# Shaping a minibinder for an archaeal ArsR regulator

The target is an ArsR family transcriptional regulator from a Candidatus Bathyarchaeota archaeon. Its binding site combines helices and loops, with hydrophobic patches among charged side chains.

Target sequence: MLKILFGDNALTKILDFFLENRFWDYTKTDVAREAEVSRVQLYRVWPILEKLRIVKPSRKIGATVLYKANTESPIFKKLSELALEIASKAHEETIKEEEKVAVPVEA

The starting 72-residue minibinder: SEFKKELKKWDKHADVVEKKLKKHPELKKTLKKLEAVRKQAKKETDEEKGKKLVNNLATVNFSAIEKVRKLQ

A model of the two together, with the target as the first chain:
Amino acid sequence: MLKILFGDNALTKILDFFLENRFWDYTKTDVAREAEVSRVQLYRVWPILEKLRIVKPSRKIGATVLYKANTESPIFKKLSELALEIASKAHEETIKEEEKVAVPVEA
Amino acid sequence: SEFKKELKKWDKHADVVEKKLKKHPELKKTLKKLEAVRKQAKKETDEEKGKKLVNNLATVNFSAIEKVRKLQ
Repeated sequence: MLKILFGDNALTKILDFFLENRFWDYTKTDVAREAEVSRVQLYRVWPILEKLRIVKPSRKIGATVLYKANTESPIFKKLSELALEIASKAHEETIKEEEKVAVPVEA
Repeated sequence: SEFKKELKKWDKHADVVEKKLKKHPELKKTLKKLEAVRKQAKKETDEEKGKKLVNNLATVNFSAIEKVRKLQ
């Protein structure tokens, strides 16, 4: 999603993960695995996500903290709006491509 | 309602995407996620919650079709 616009890197992979998975909480280890980033890359990016309030702690299981998308964050809301616009544009292009390969109708 | 109009659009696109995902067994996890998000959005009746669910469906649709394109 955002990686199409801003490049395929650790930050955009993690942002896209939370945009796609905003209703569940995850450990940092789960986020790294699911977003396909290393733990080193995740730890480098994570302070930015917290500083901008894009993620928040959700609950604690023993010593382990689970995190989720901060869907009330103004920055997360704008990222969600951008993601929807990107998806809408790509959907329109997909429909146009399917119409090109359909049997033409006589005008 | 506004969100149900958008849901119809994204649900129709999701049918196409799921057919493509089924051709790729390595994307089974992606297929299950798309199916789950579709089910959640169809059950919702609250406009505010529904808009968020449809946004999520659109995001998952896009991610899923991009994964299919990378395998081709």

Every structure and every change in binding here is a computer prediction, not a measurement. Each design adds substitutions to the current lead, the best binder so far.

## The target's loops and long helix

Binder K52 forms a salt bridge with target E72, and binder N56 rests against target R22 and F23. Does K52P+N56Q do anything to predicted binding? Not really, so the starting design stays. P52 loses the bridge while Q56 gains a hydrogen bond to the target's R22 backbone, and the effects may cancel.

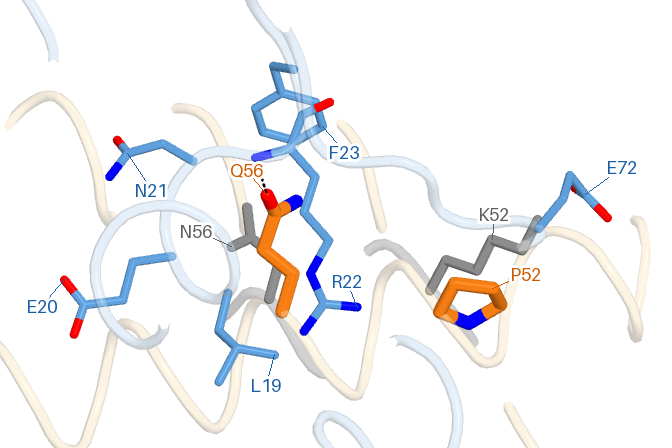
K52P+N56Q near target R22, F23 and E72, with old side chains gray, new ones orange and target residues blue. In every panel, a dashed line is a polar contact in that particular model; the text counts only contacts that most of the models share.

Binder K9 grazes target S88 and H91, binder H13 hydrogen-bonds to that same histidine, and binder K33 pairs with target E20. Is K9F+H13N+K33R a stronger or weaker binder? Far weaker, by prediction. The variant cannot be placed reliably on the target, so there are no contacts to explain why.

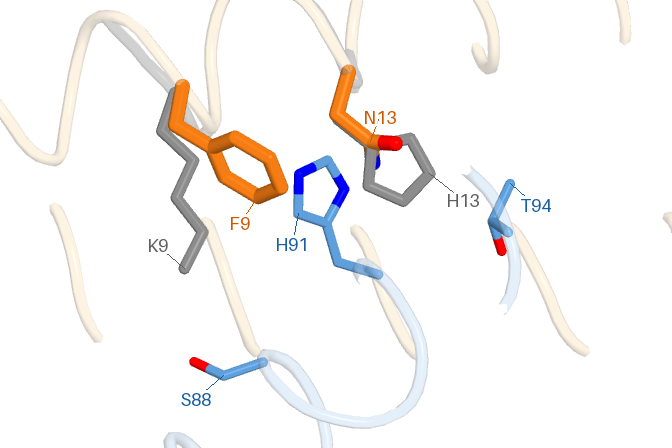
K9F and H13N overlaid on the earlier pose, near target S88, H91 and T94.

Binder W10 lies across target L84, A87, S88 and H91, while binder L53 and N56 meet target F23. Is W10Q+L53Q+N56D an upgrade? No, it is a large predicted downgrade, with no dependable binding position. Making two hydrophobic contacts polar is a plausible cause, though the new negative charge could contribute.

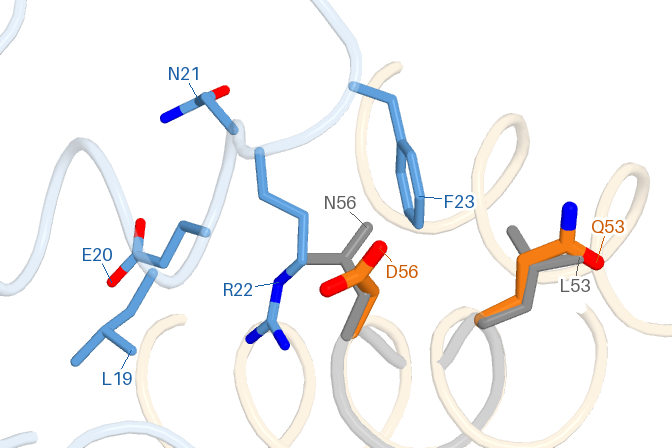
L53Q and N56D overlaid on the earlier pose, near target E20, R22 and F23.

K9Y+K33R revisits the light contact with target S88 and H91 and the salt bridge to target E20. Is it predicted to strengthen or weaken binding? To weaken it greatly, again leaving the placement uncertain. Both designs combining an aromatic residue at binder position 9 with K33R fare badly, so either change could be responsible.

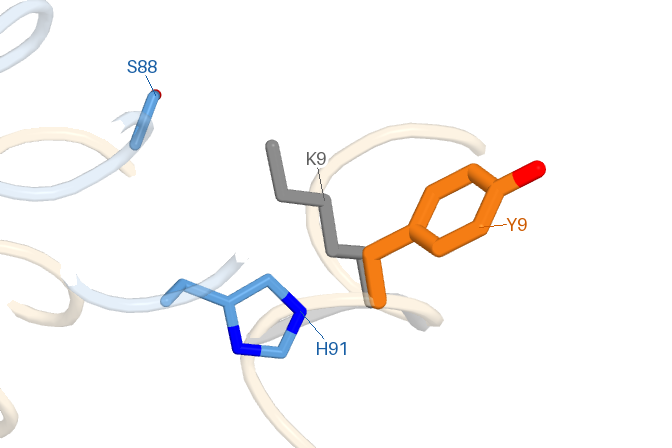
K9Y overlaid on the earlier pose, beside target S88 and H91.

K52N+I65L replaces the lysine paired with target E72 and an isoleucine with no consistent target contact. Does it raise, lower or preserve predicted binding? It raises it greatly, and this becomes the current lead. N52 hydrogen-bonds to target R22 and touches target T71, while binder A36 picks up target W24. The short amide probably suits these loops, although L65, still without a lasting contact, could help indirectly.

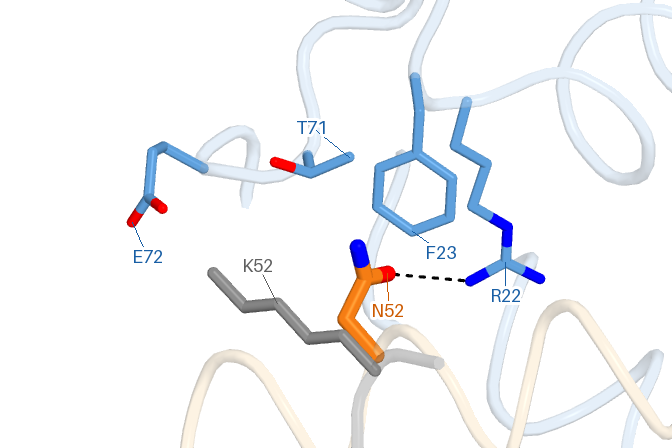
K52N among target R22, F23, T71 and E72.

Binder E48 only brushes target K77, and binder N56 leans on target R22. Does E48K+N56Q disrupt the association? Yes, predicted binding falls. K48 gains a salt bridge to target E72 and Q56 bonds to the target's E20 backbone, but binder K33 and N55 lose their hydrogen bonds to target N21 and R22. The new bonds may not repay that loss.

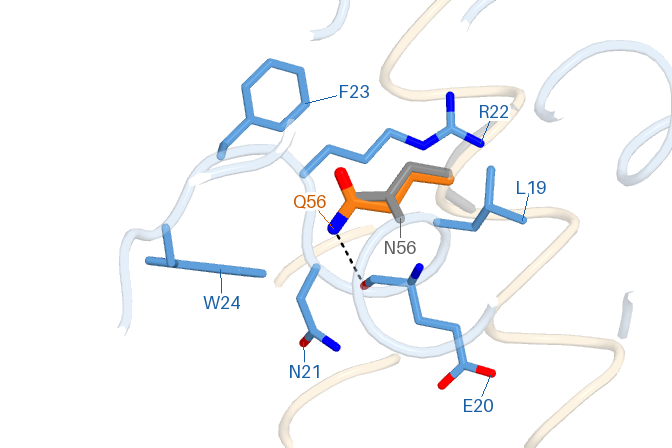
N56Q beside the target stretch from L19 to W24.

## The hydrophobic patch and its polar neighbors

Binder F62 nestles among target M1, I4, I86, A87 and A90, and binder L53 touches target F23. Does L53F+F62V change binding at all? Yes, it sharply weakens predicted binding. F53 keeps its partner, but V62 reaches only target A87 and H91. Valine is probably too small to cover the patch as the ring does.

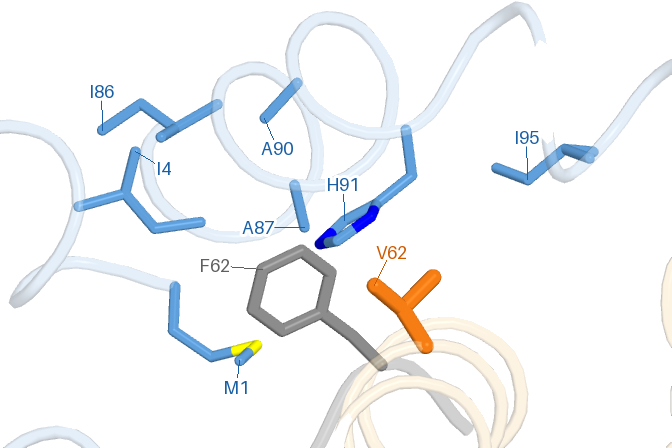
F62V with target M1, I4, I86, A87, A90 and H91.

Binder H13 and L53 touch target H91 and F23, respectively, while binder N55 hydrogen-bonds to target R22 and the S80 backbone. Is H13S+L53I+N55Q stronger or weaker than the current lead? Neither: it is predicted to be about on par, and is not kept. S13 and I53 retain their partners, and Q55 bonds to target S80 while trading target R22 for L84, perhaps an even exchange.

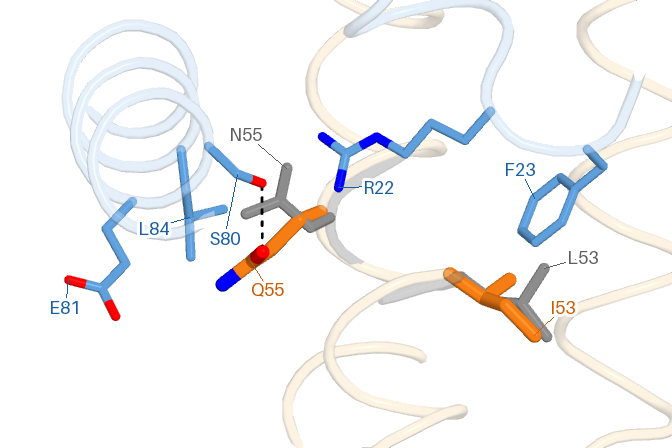
L53I and N55Q near target R22, F23, S80 and L84.

H13N+S63E alters the histidine against target H91 and a serine hydrogen-bonded to target E20. Is it an upgrade? No, a predicted downgrade. N13 keeps its partner, but E63 holds no stable contact, the binder shifts, and binder K33 loses its bridge to target E20. Repulsion between the two glutamates is a likely contributor.

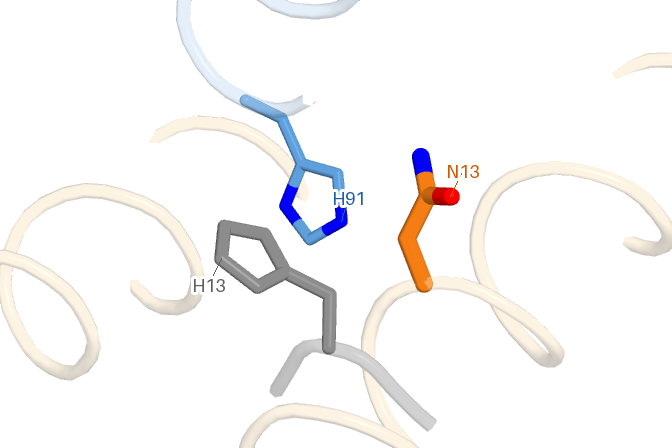
H13N beside target H91.

Binder V16 has no lasting target contact, while binder S63 has its hydrogen bond to target E20. Is V16L+S63V predicted to strengthen or weaken binding? To strengthen it, making this the current lead. L16 reaches target E98, V63 sits against target E20, and binder N56 gains bonds to the target's E20 and R22 backbone. Binder V37 also meets target W24. A closer overall fit may outweigh the lost serine bond.

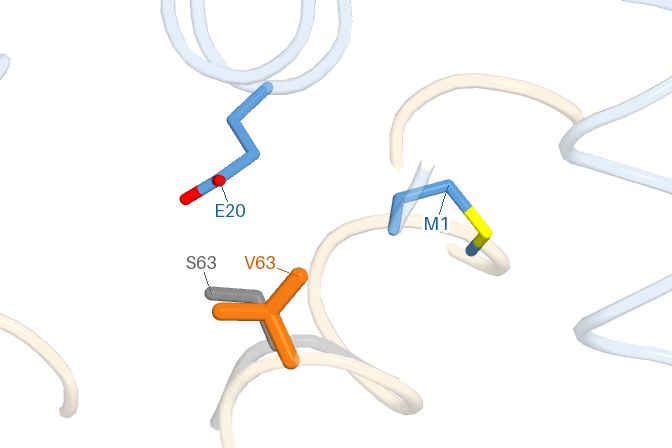
S63V beside target M1 and E20.

## Around target E20, R22 and S80

N56Y+V63D replaces that backbone-bonding asparagine and the valine against target E20. Does it raise, lower or preserve binding? It lowers predicted binding steeply. Y56 spreads along target E20 through F23, but D63 puts a negative charge beside target E20. Binder K33 loses its salt bridge there, and binder N52 its bond to target R22. Repulsion would fit the S63E result too, though tyrosine's bulk may also matter.

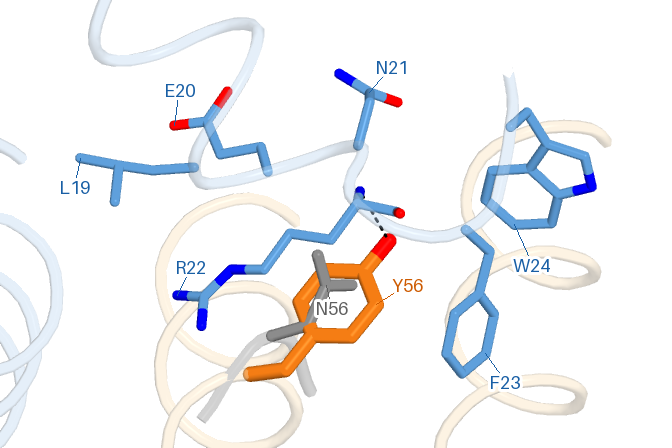
N56Y along target E20, N21, R22 and F23.

Binder L16 touches target E98, and binder N52 and N55 both hydrogen-bond to target R22. Does L16I+N52V+N55Q disrupt the association? Yes, severely, according to the prediction. I16 merely skims target I95, V52 keeps only target F23, and Q55 only target S80. Since N55Q appears in an earlier neutral design, suspicion falls on the other substitutions, or on losing both bonds to the arginine together.

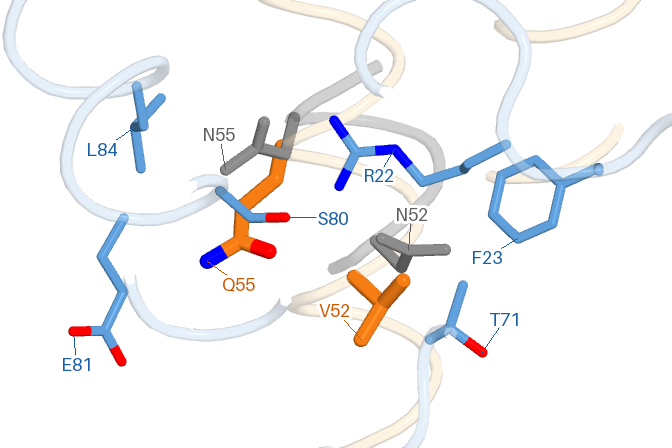
N52V and N55Q near target R22, F23, T71 and S80.

Binder N55 links target R22 and S80, and binder R69 forms a salt bridge with target E97. Does N55W+R69L do anything to predicted binding? Yes, it weakens it. W55 covers target K77, S80, E81 and L84 without hydrogen bonding, and L69 hardly reaches target T94. The broader contact apparently fails to replace the polar interactions.

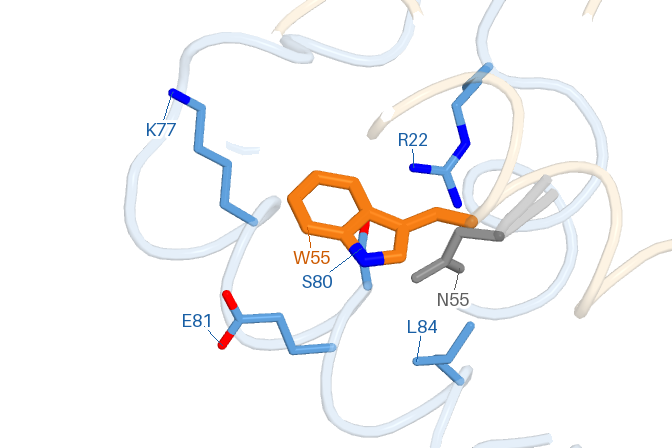
N55W with target R22, K77, S80, E81 and L84.

## Along the long helix and the target's N-terminus

Binder H13 hydrogen-bonds to target H91 and touches target T94, while binder E66 grazes target M1 and I4. Is H13D+E66L a stronger or weaker binder? It is predicted to be much weaker. D13 keeps the hydrogen bond but loses the threonine, and L66 just brushes target I4. These modest contact changes do not explain so large a drop.

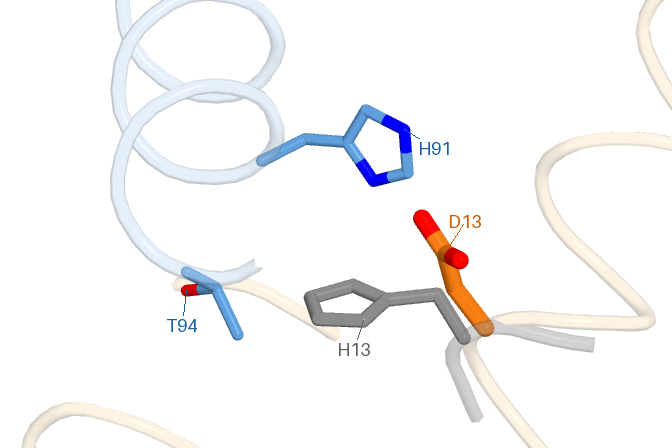
H13D beside target H91 and T94.

Binder T59 touches target M1, L19 and E20 and hydrogen-bonds to target R22, while binder V63 also meets that glutamate. Is T59I+V63N an upgrade? No, it is a large predicted downgrade. I59 adds target A83 but cannot keep the hydrogen bond, and N63 bonds to target E20. The binder's second helix also loses contacts with target W24 and E34, so the cost may extend beyond the substituted positions.

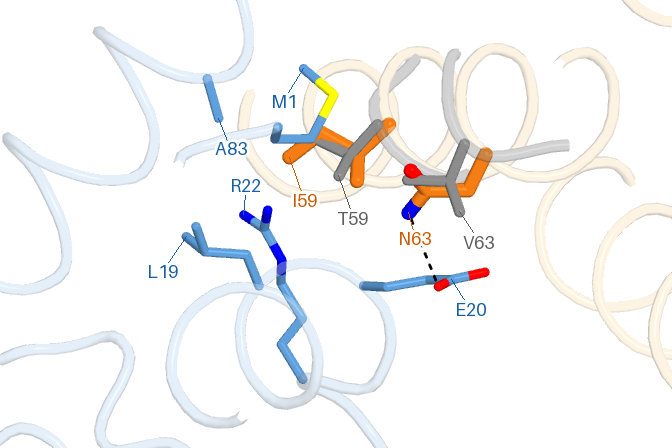
T59I+V63N among target M1, L19, E20, R22 and A83.

Binder Q40 skims target F23, binder N55 links target R22 and S80, and binder F62 covers the hydrophobic patch. Is Q40R+N55E+F62Y predicted to strengthen or weaken binding? To strengthen it, and it becomes the current lead. R40 settles against target F23, and Y62 keeps the patch apart from target I4. E55 hydrogen-bonds to target S80 and touches target E81 and L84. A new salt bridge from binder K51 to target E81 may offset the neighboring negative charges, but no single substitution can take the credit.

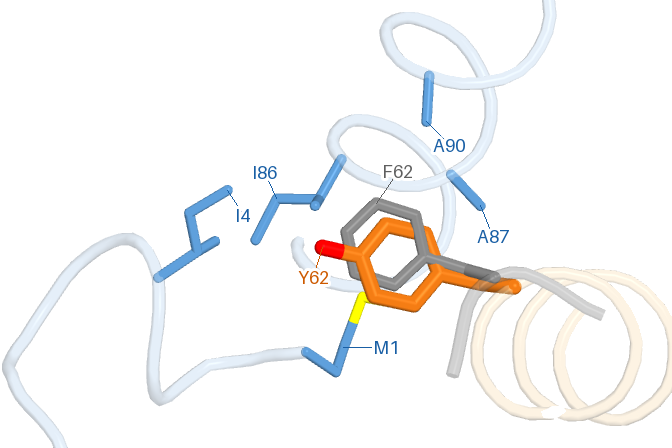
F62Y with target M1, I4, I86, A87 and A90.

## The whole interface

That design is the best overall, with far better predicted binding than the start and a confidently modelled interface. It carries V16L+Q40R+K52N+N55E+F62Y+S63V+I65L.

Its sequence: SEFKKELKKWDKHADLVEKKLKKHPELKKTLKKLEAVRKRAKKETDEEKGKNLVENLATVNYVALEKVRKLQ

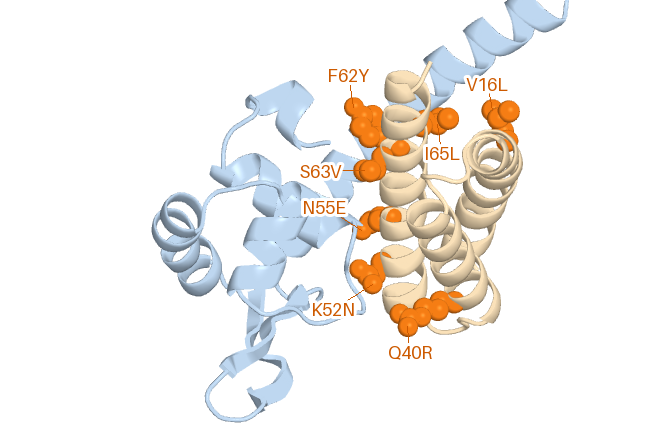
The final complex, with the target pale blue, the binder pale orange and side chains that differ from the start as orange spheres.

Because substitutions always arrive in groups, preferences at single positions are inferences. The predictions favor large aromatic side chains against the target's long helix: binder W10 across target L84 to H91, and phenylalanine or tyrosine at binder position 62. Around target F23, they favor hydrophobic contact, such as leucine or isoleucine at binder position 53.

Near target R22, the predictions favor compact polar residues, namely binder N52, N56 and T59. Binder position 55 does well with asparagine or glutamate hydrogen-bonded to target S80. Target E20 is best served by a salt bridge from binder K33 and a small, uncharged residue such as valine at binder position 63.

The predictions go against designs with an acid at binder position 63, a small residue at 62, or an aromatic at 9 combined with K33R. They also tend to disfavor trading the hydrogen bonds to target R22 for hydrophobic contact alone.